Student: Which surface does this minibinder cover? Its target is a bacterial methylated-DNA--[protein]-cysteine S-methyltransferase.

Target: MDRSFDERVWQAVAQIPPGRLATYGQIAEAIGAYGCARQVGWALRRLPLPSEVPWQRVVNAKGCISLSLSREGSDWMQRDLLIAEGIPVDAQGRLPLAEFRWSPGASCGG

Starting binder: PPHYTEEQLEAFYRYRLRQFVAENGPRGVDEEEYENVEFDEEDLADLSVLYRQPEGRAEFEAWLAAQ

Predicted starting complex, target first:
């Protein structure tokens, strides 16, 4: 069965360990979809919730999440989930990405 | 390597987003996120990952030649 772009993103995100973070660009590279960081974000918006896929562990390269209500409160949920995992997120949605960034274990899929 | 203008890079990045929506549908996508957005350094860095790949560079140059 051919995996859709969304399924490839979700499967790659499922690899992120608890207490670790990946950027949208990292996920794009992991699935061989170079230059697709924004598209990864869109795939994560399409993930049916609730889900065991750890979507909360994917953040932008600036180390920020958006704390807007435009996504039915999902950005506030992301903050709460990350804090519960031991990753500090401040009131403006900033977090110490470099400290928690997941580096090993991702493969360049081909 | 040729000098690409920021305008050319931005236009190509937007083209790729349109192609993605055409291929995968608009669900979860807001038109303002690609038609009217001003792309920043992170977007350009993302695009640079693409054209460091031979196939991605070829895609960009083919698109550019068609403009």
């Amino acid at each position: 069965m051919d995996r859709s772009f969304d399924e490839r993103v979700w499967q790659a995100v499922a690899q992120i360990p608890p207490g670790r973070l990946a950027t949208y660009g990292q996920i794009a590279e992991a699935i061989g979809a170079y230059g697709c960081a924004r598209q990864v974000g869109w795939a994560l918006r399409r993930l049916p919730l609730p889900s065991e896929v750890p979507w909360q562990r994917v953040v932008n390269a600036k180390g920020c999440i958006s704390l807007s209500l435009s996504r039915e409160g999902s950005d506030w949920m992301q903050r709460d989930l990350l804090i519960a995992e031991g990753i500090p997120v401040d009131a403006q949605g900033r977090l110490p990405l470099a400290e928690f960034r997941w580096s090993p274990g991702a493969s360049c899929g081909g | 390597p040729p000098h690409y203008t920021e305008e050319q890079l931005e236009a190509f990045y937007r083209y790729r987003l349109r192609q993605f929506v055409a291929e995968n549908g608009p669900r979860g996508v807001d038109e303002e996120e690609y038609e009217n957005v001003e792309f920043d350094e992170e977007d350009l860095a993302d695009l640079s990952v693409l054209y460091r790949q031979p196939e991605g560079r070829a895609e960009f140059e083919a698109w550019l030649a068609a403009q």

Tutor: It covers helices and loops around the target's Y34, R38 and W42, flanked by R45, R46 and the N60–K62 loop. The structures and binding effects are computed, with no experimental test. Each trial edits binder residues in the parent, the best design so far.

Student: Trial 1 makes F20→L, E33→F and E42→A. F20 packs against target F5, Q39 and W42, E33 bonds to target W42 and R45, and E42 to target A61's backbone. Is this an improvement?

Tutor: No, it is a large predicted step backward, with no reliable pose. Losing an aromatic ring and hydrogen-bonding carboxylates together may cost too much.

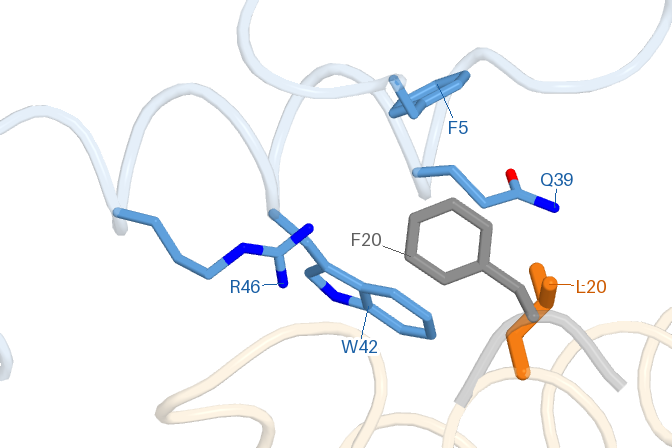
F20→L overlaid on the parent's pose near target F5, Q39 and W42, with the old side chain gray, the new orange and the target blue. Each close-up shows one of several predicted models, with close polar atoms joined by dashes; the description keeps to bonds found in a majority of the models.

Student: Trial 2 makes Y13→S, E42→N, D46→Y and V49→F. Y13 touches target R38, E42 target A61, and V49 target E29 and Y34, while D46 hydrogen-bonds to target A37's backbone. Does this impair binding?

Tutor: Yes, severely in the prediction, and placement becomes uncertain. A small carboxylate suits exposed backbone, where tyrosine may not fit.

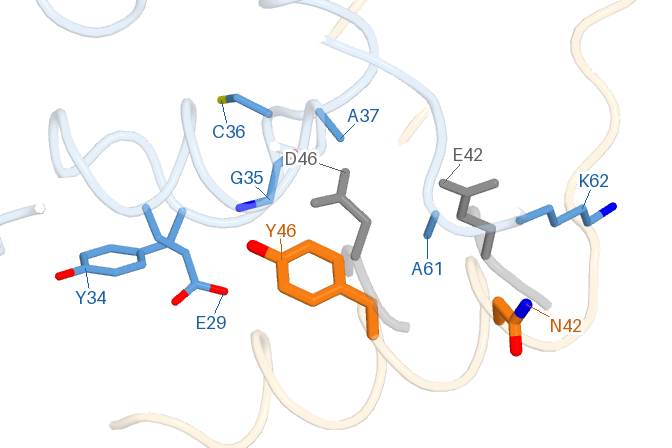
D46→Y and E42→N overlaid on the parent's pose near target G35, A37 and A61.

Student: Trial 3 makes V37→F, L50→A and Q53→D. V37 grazes target R38, while L50 and Q53 rest against target Y34. Stronger or weaker?

Tutor: Much weaker, as modeled, without a settled pose. The shorter residues at 50 and 53 might leave that target tyrosine uncovered.

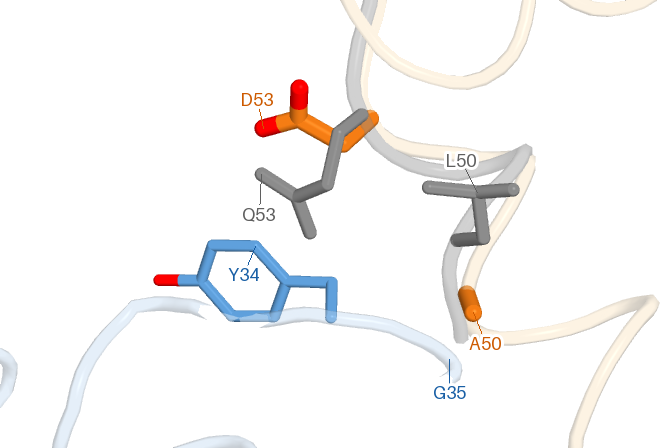
L50→A and Q53→D overlaid on the parent's pose near target Y34 and G35.

Student: Trial 4 combines F20→L, R27→E, V37→R and D40→H. Besides the F20 and V37 contacts, R27 lies against target R46 and D40 pairs with target K62. Does it outperform the parent?

Tutor: No, it is predicted to underperform badly, with no dependable pose. Leucine may replace F20's ring poorly, and R37 could repel target R38.

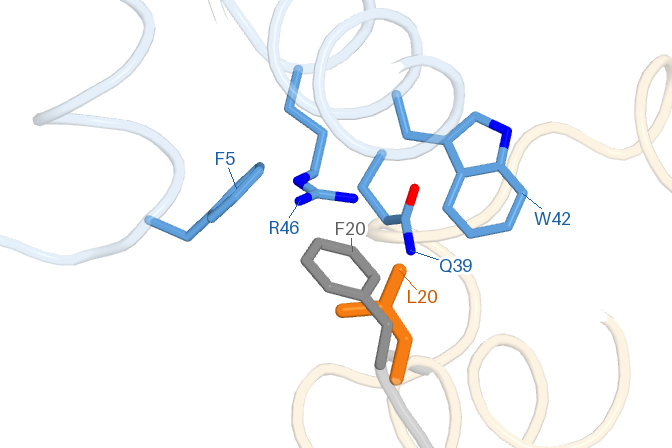
F20→L overlaid on the parent's pose near target F5, Q39, W42 and R46.

Student: Trial 5 makes R16→E, F20→Y and V37→F. R16, in the first helix with F20, hydrogen-bonds to the backbone of target Y34 and G35. Is this better?

Tutor: No, the prediction is far worse and the pose unresolved. Glutamate cannot donate hydrogen bonds as arginine does, which may contribute.

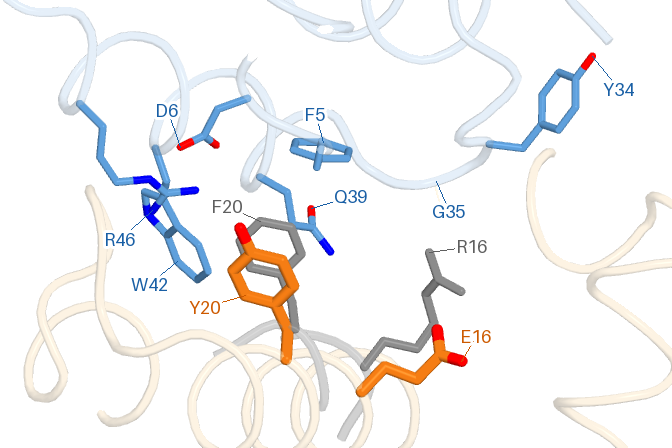
F20→Y and R16→E overlaid on the parent's pose near target F5, Y34, G35 and W42.

Student: Trial 6 makes P2→R, D43→E and Q53→E. P2 has no lasting contact, D43 forms a salt bridge with target R38, and Q53 touches target Y34. Does binding suffer?

Tutor: Yes, heavily by prediction, and no clear pose emerges. Glutamate keeps the charge at 43, so reach might matter, though the other edits could be responsible.

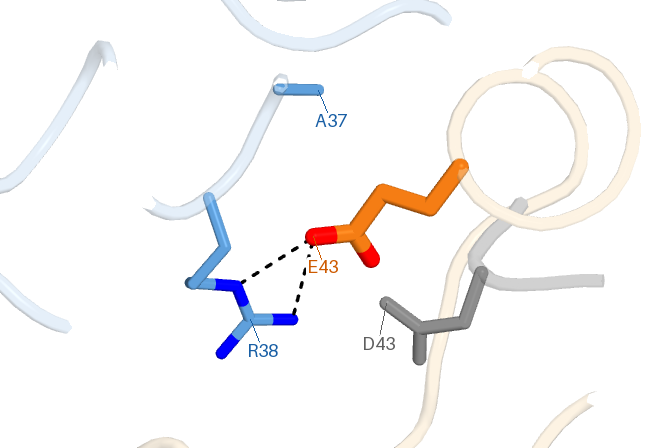
D43→E beside target A37 and R38.

Student: Trial 7 makes Y13→N, R16→L, R27→Y and F39→H. Y13 and F39 lean on target R38, R16 bonds to target backbone, and R27 meets target R46. Is binding stronger or weaker?

Tutor: Predicted binding is much weaker, with placement in doubt. Broad rings can shelter an arginine's flat side, and smaller, polar replacements probably do so less well.

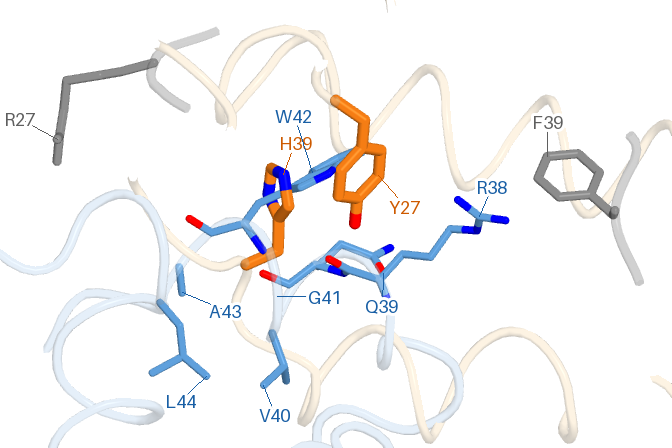
R27→Y and F39→H overlaid on the parent's pose near target R38, Q39 and W42.

Student: Trial 8 makes F20→Q, E42→L and V49→I, changing residues that touch target W42, A61 and Y34, respectively. Is it correct that this beats the parent?

Tutor: Incorrect; it falls far behind in the prediction and lacks a trustworthy pose. Glutamine presumably packs less well than phenylalanine, and leucine's side chain cannot hydrogen-bond.

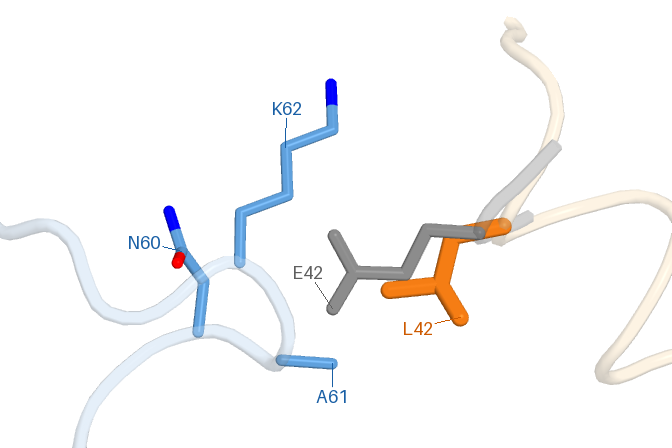
E42→L overlaid on the parent's pose near target N60, A61 and K62.

Student: Trial 9 makes R16→I, R27→M and V49→Y. R16 bonds to target Y34 and G35, R27 to target R46, and V49 touches target E29 and Y34. An improvement?

Tutor: No, a large predicted setback. I16 packs against target G35 without arginine's hydrogen bonds, M27 keeps the backbone bond, and Y49 touches target Y34. Binder Y13 gains target G35, but binder E33 loses its bonds to target W42 and R45. The new packing apparently cannot replace those polar links.

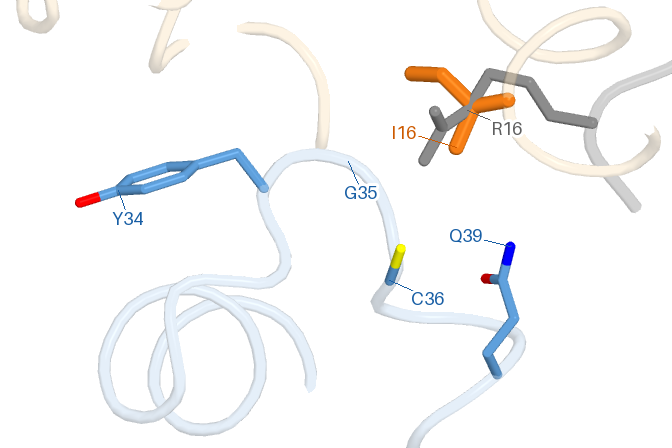
R16→I beside target Y34, G35, C36 and Q39.

Student: Trial 10 makes E33→Q, Y34→D, V49→F and L50→F. Binder E33 pairs with target R45, binder Y34 packs against target W42, and V49 and L50 touch the target's own Y34. Is binding impaired?

Tutor: Yes, greatly, as computed, leaving no convincing pose. Glutamine cannot form a salt bridge, and aspartate is probably a poor neighbor for the tryptophan.

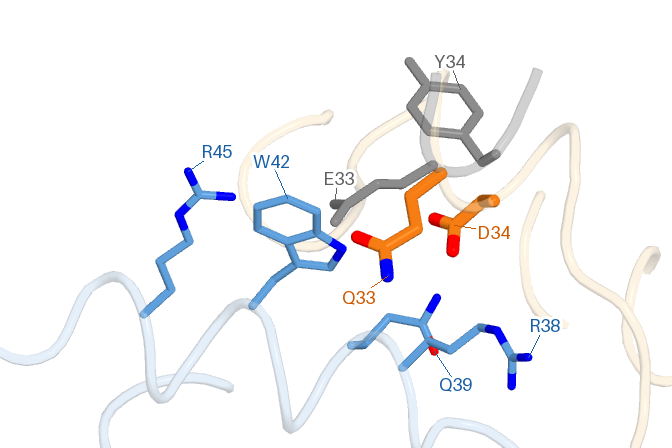
E33→Q and Y34→D beside target R38, W42 and R45.

Student: Trial 11 makes R16→A, L17→T and D30→P. R16 bonds to target backbone, L17 nestles among target R38, Q39 and W42, and D30 brushes target R45. Stronger or weaker?

Tutor: Far weaker by prediction, with no firm placement. Shortening neighboring residues may hollow out the first helix's binding face.

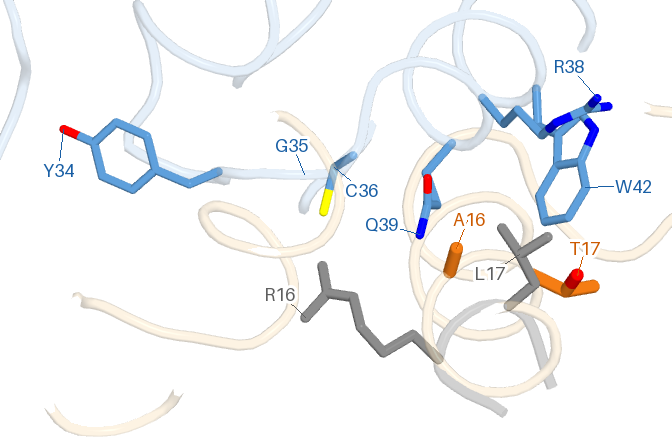
L17→T and R16→A overlaid on the parent's pose near target G35, R38, Q39 and W42.

Student: Trial 12 changes that pair with R16→Q and L17→E, plus L50→M and Q53→S at residues touching target Y34. Does it outperform the parent?

Tutor: No, it is expected to do far worse, and its pose is uncertain. Burying a charge in leucine's place could be costly.

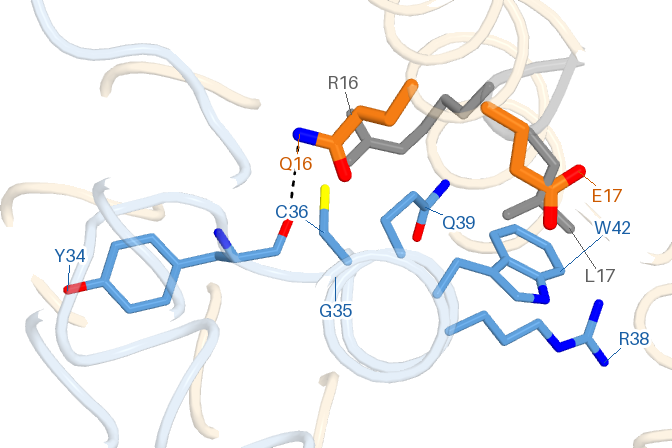
R16→Q and L17→E beside target G35, R38, Q39 and W42.

Student: Trial 13 makes V21→I, Y34→K and E42→I. Binder V21 and Y34 both contact target W42, and E42 bonds to target A61. Is that an improvement?

Tutor: No, modeled binding drops sharply, without a reliable pose. Lysine may cover the tryptophan poorly while adding positive charge to an arginine-rich surface.

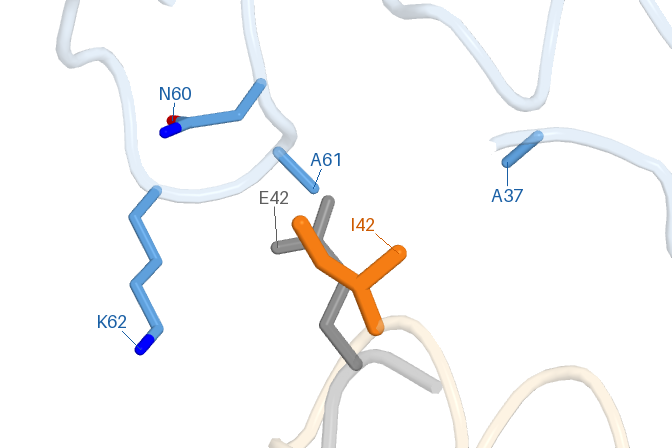
E42→I overlaid on the parent's pose near target N60, A61 and K62.

Student: Trial 14 makes N24→H, V37→F and W63→F. N24 grazes target F5, V37 grazes target R38, and W63 has no steady contact. Does this impair binding?

Tutor: No, it improves predicted binding and becomes the parent. F37 packs against target R38, while H24 and F63 add no contact. Binder E42 gains packing with target K62 as binder D40 loses its salt bridge there. The new ring plausibly helps, but it isn't tested alone, and it does not rescue trials 3 and 5.

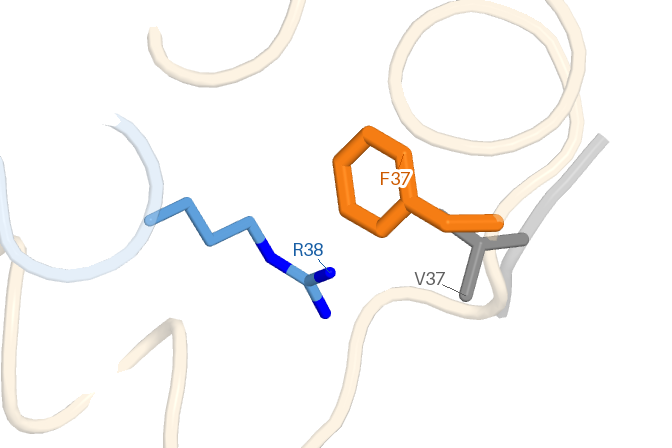
V37→F beside target R38.

Student: Trial 15 makes Q19→R, E31→R and V49→A. Only V49 has steady contacts, with target E29 and Y34. Stronger or weaker than the new parent?

Tutor: Stronger, as predicted, so these edits carry forward. Neither arginine engages the target, and A49 only skims valine's partners. The contacts don't explain the gain, but close packing at 49 seems dispensable.

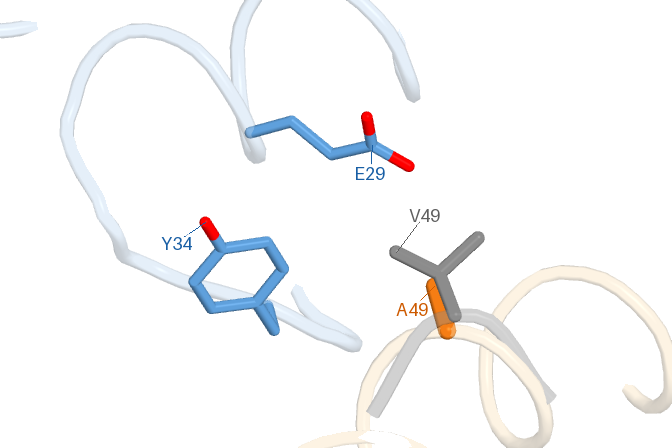
V49→A beside target E29 and Y34.

Student: Trial 16 makes D30→S, A45→E, Y51→L and E59→A. None of these positions steadily touches the target in the parent. Does the variant outperform it?

Tutor: Yes, it is predicted to, and it becomes the parent. The new residues also stay clear, though binder E42 now packs against target N60. Any benefit is probably indirect, perhaps through the binder's shape or charge.

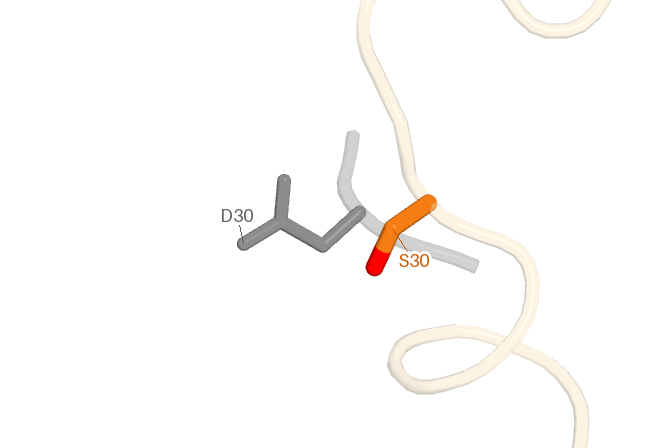
D30→S, with no target residue close enough to draw.

Student: Trial 17 makes F20→Q, G28→N and Q53→N. F20 still packs against target F5, Q39 and W42, G28 brushes target R45, and Q53 touches target Y34. Is this an improvement?

Tutor: No, it is a big predicted step back, with no settled pose. Every variant replacing F20 fares badly, suggesting its nonpolar ring matters, although other edits always accompany it.

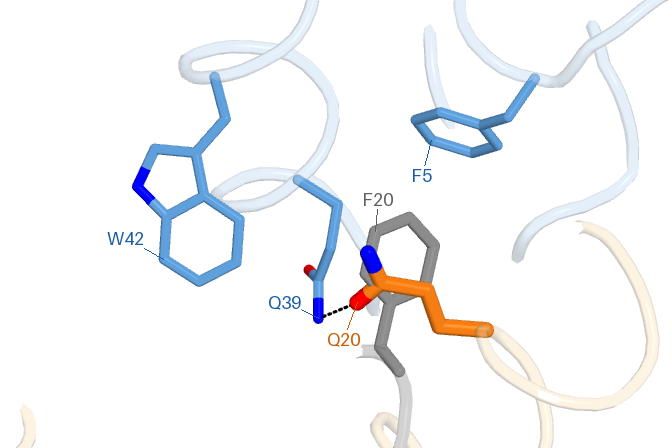
F20→Q beside target F5, Q39 and W42.

Student: Trial 18 makes R16→I, R27→Q, E33→I and E42→Q. R16 and E42 bond to target backbone, R27 now also pairs with target D6, and E33 with target R45. Does binding suffer?

Tutor: Yes, greatly in the model. I16 and I33 barely reach the target. Q27 keeps target R46 but loses the D6 salt bridge, while Q42 retains the bond to target A61. Lost salt bridges and R16's missing hydrogen bonds are the likely cost.

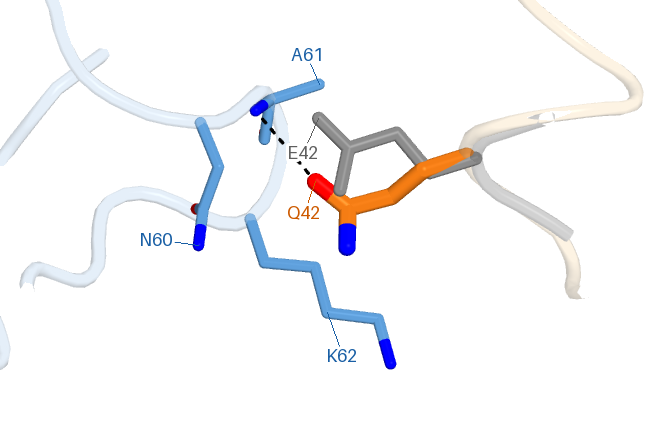
E42→Q beside target N60, A61 and K62.

Student: Trial 19 makes R27→W, Y34→H and D43→F. R27 engages target D6 and R46, binder Y34 touches target W42, and D43 pairs with target R38. Stronger or weaker?

Tutor: Much weaker in the prediction. W27, H34 and F43 pack against target R46, W42 and R38, respectively, but the salt bridges at 27 and 43 vanish. Binder E33 gains a backbone bond to target R38, while binder Y13 and E42 lose packing. Rings seem poor substitutes for these charge pairs.

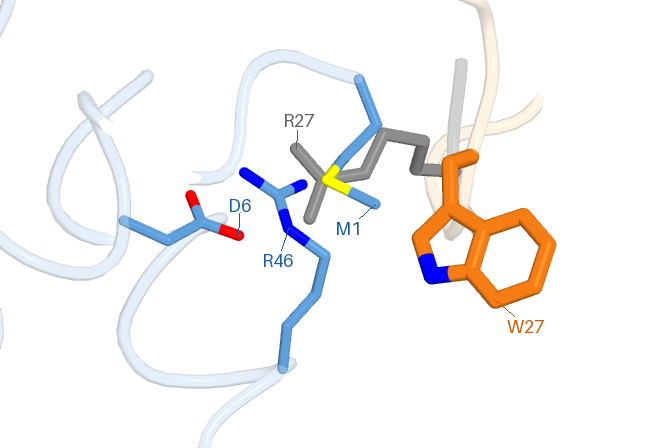
R27→W beside target M1, D6 and R46.

Student: Which design is best overall?

Tutor: The trial 16 design, which also carries the edits from trials 14 and 15. Its predicted binding is far better than the start's, with a confidently modeled interface.

Final binder: PPHYTEEQLEAFYRYRLRRFVAEHGPRGVSREEYENFEFDEEDLEDLSALLRQPEGRAAFEAFLAAQ

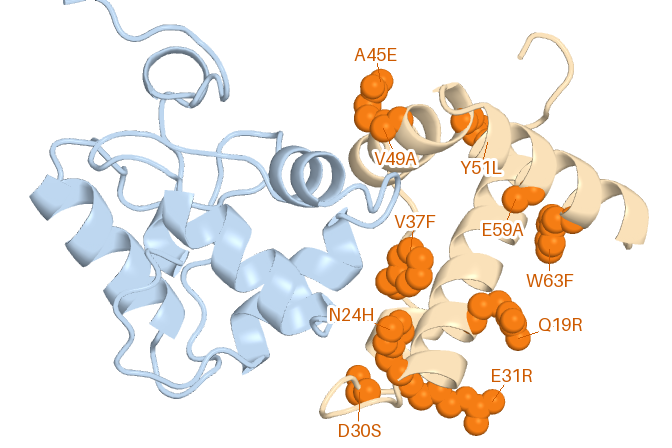
The final complex, with the target pale blue, the binder pale orange and side chains that differ from the start as orange spheres.

Student: What does this target want from a binder?

Tutor: The predictions favor nonpolar and aromatic cover for target W42, from binder L17, F20, V21, V29 and Y34. Target R38 suits the rings of binder Y13 and F37 alongside the charge of binder D43. Target Y34 is covered by binder L50 and Q53, with room for a small alanine at 49.

They also favor polar partners: binder R16, E42 and D46 hydrogen-bonding to target backbone, binder R27 pairing with target D6, and binder E33 with target R45. They disfavor shrinking or charging the residues around target W42, and trading those polar links for hydrophobic bulk. The predicted gains come with edits at or beyond the interface's edge, and since edits always come in groups, each position's role remains an inference.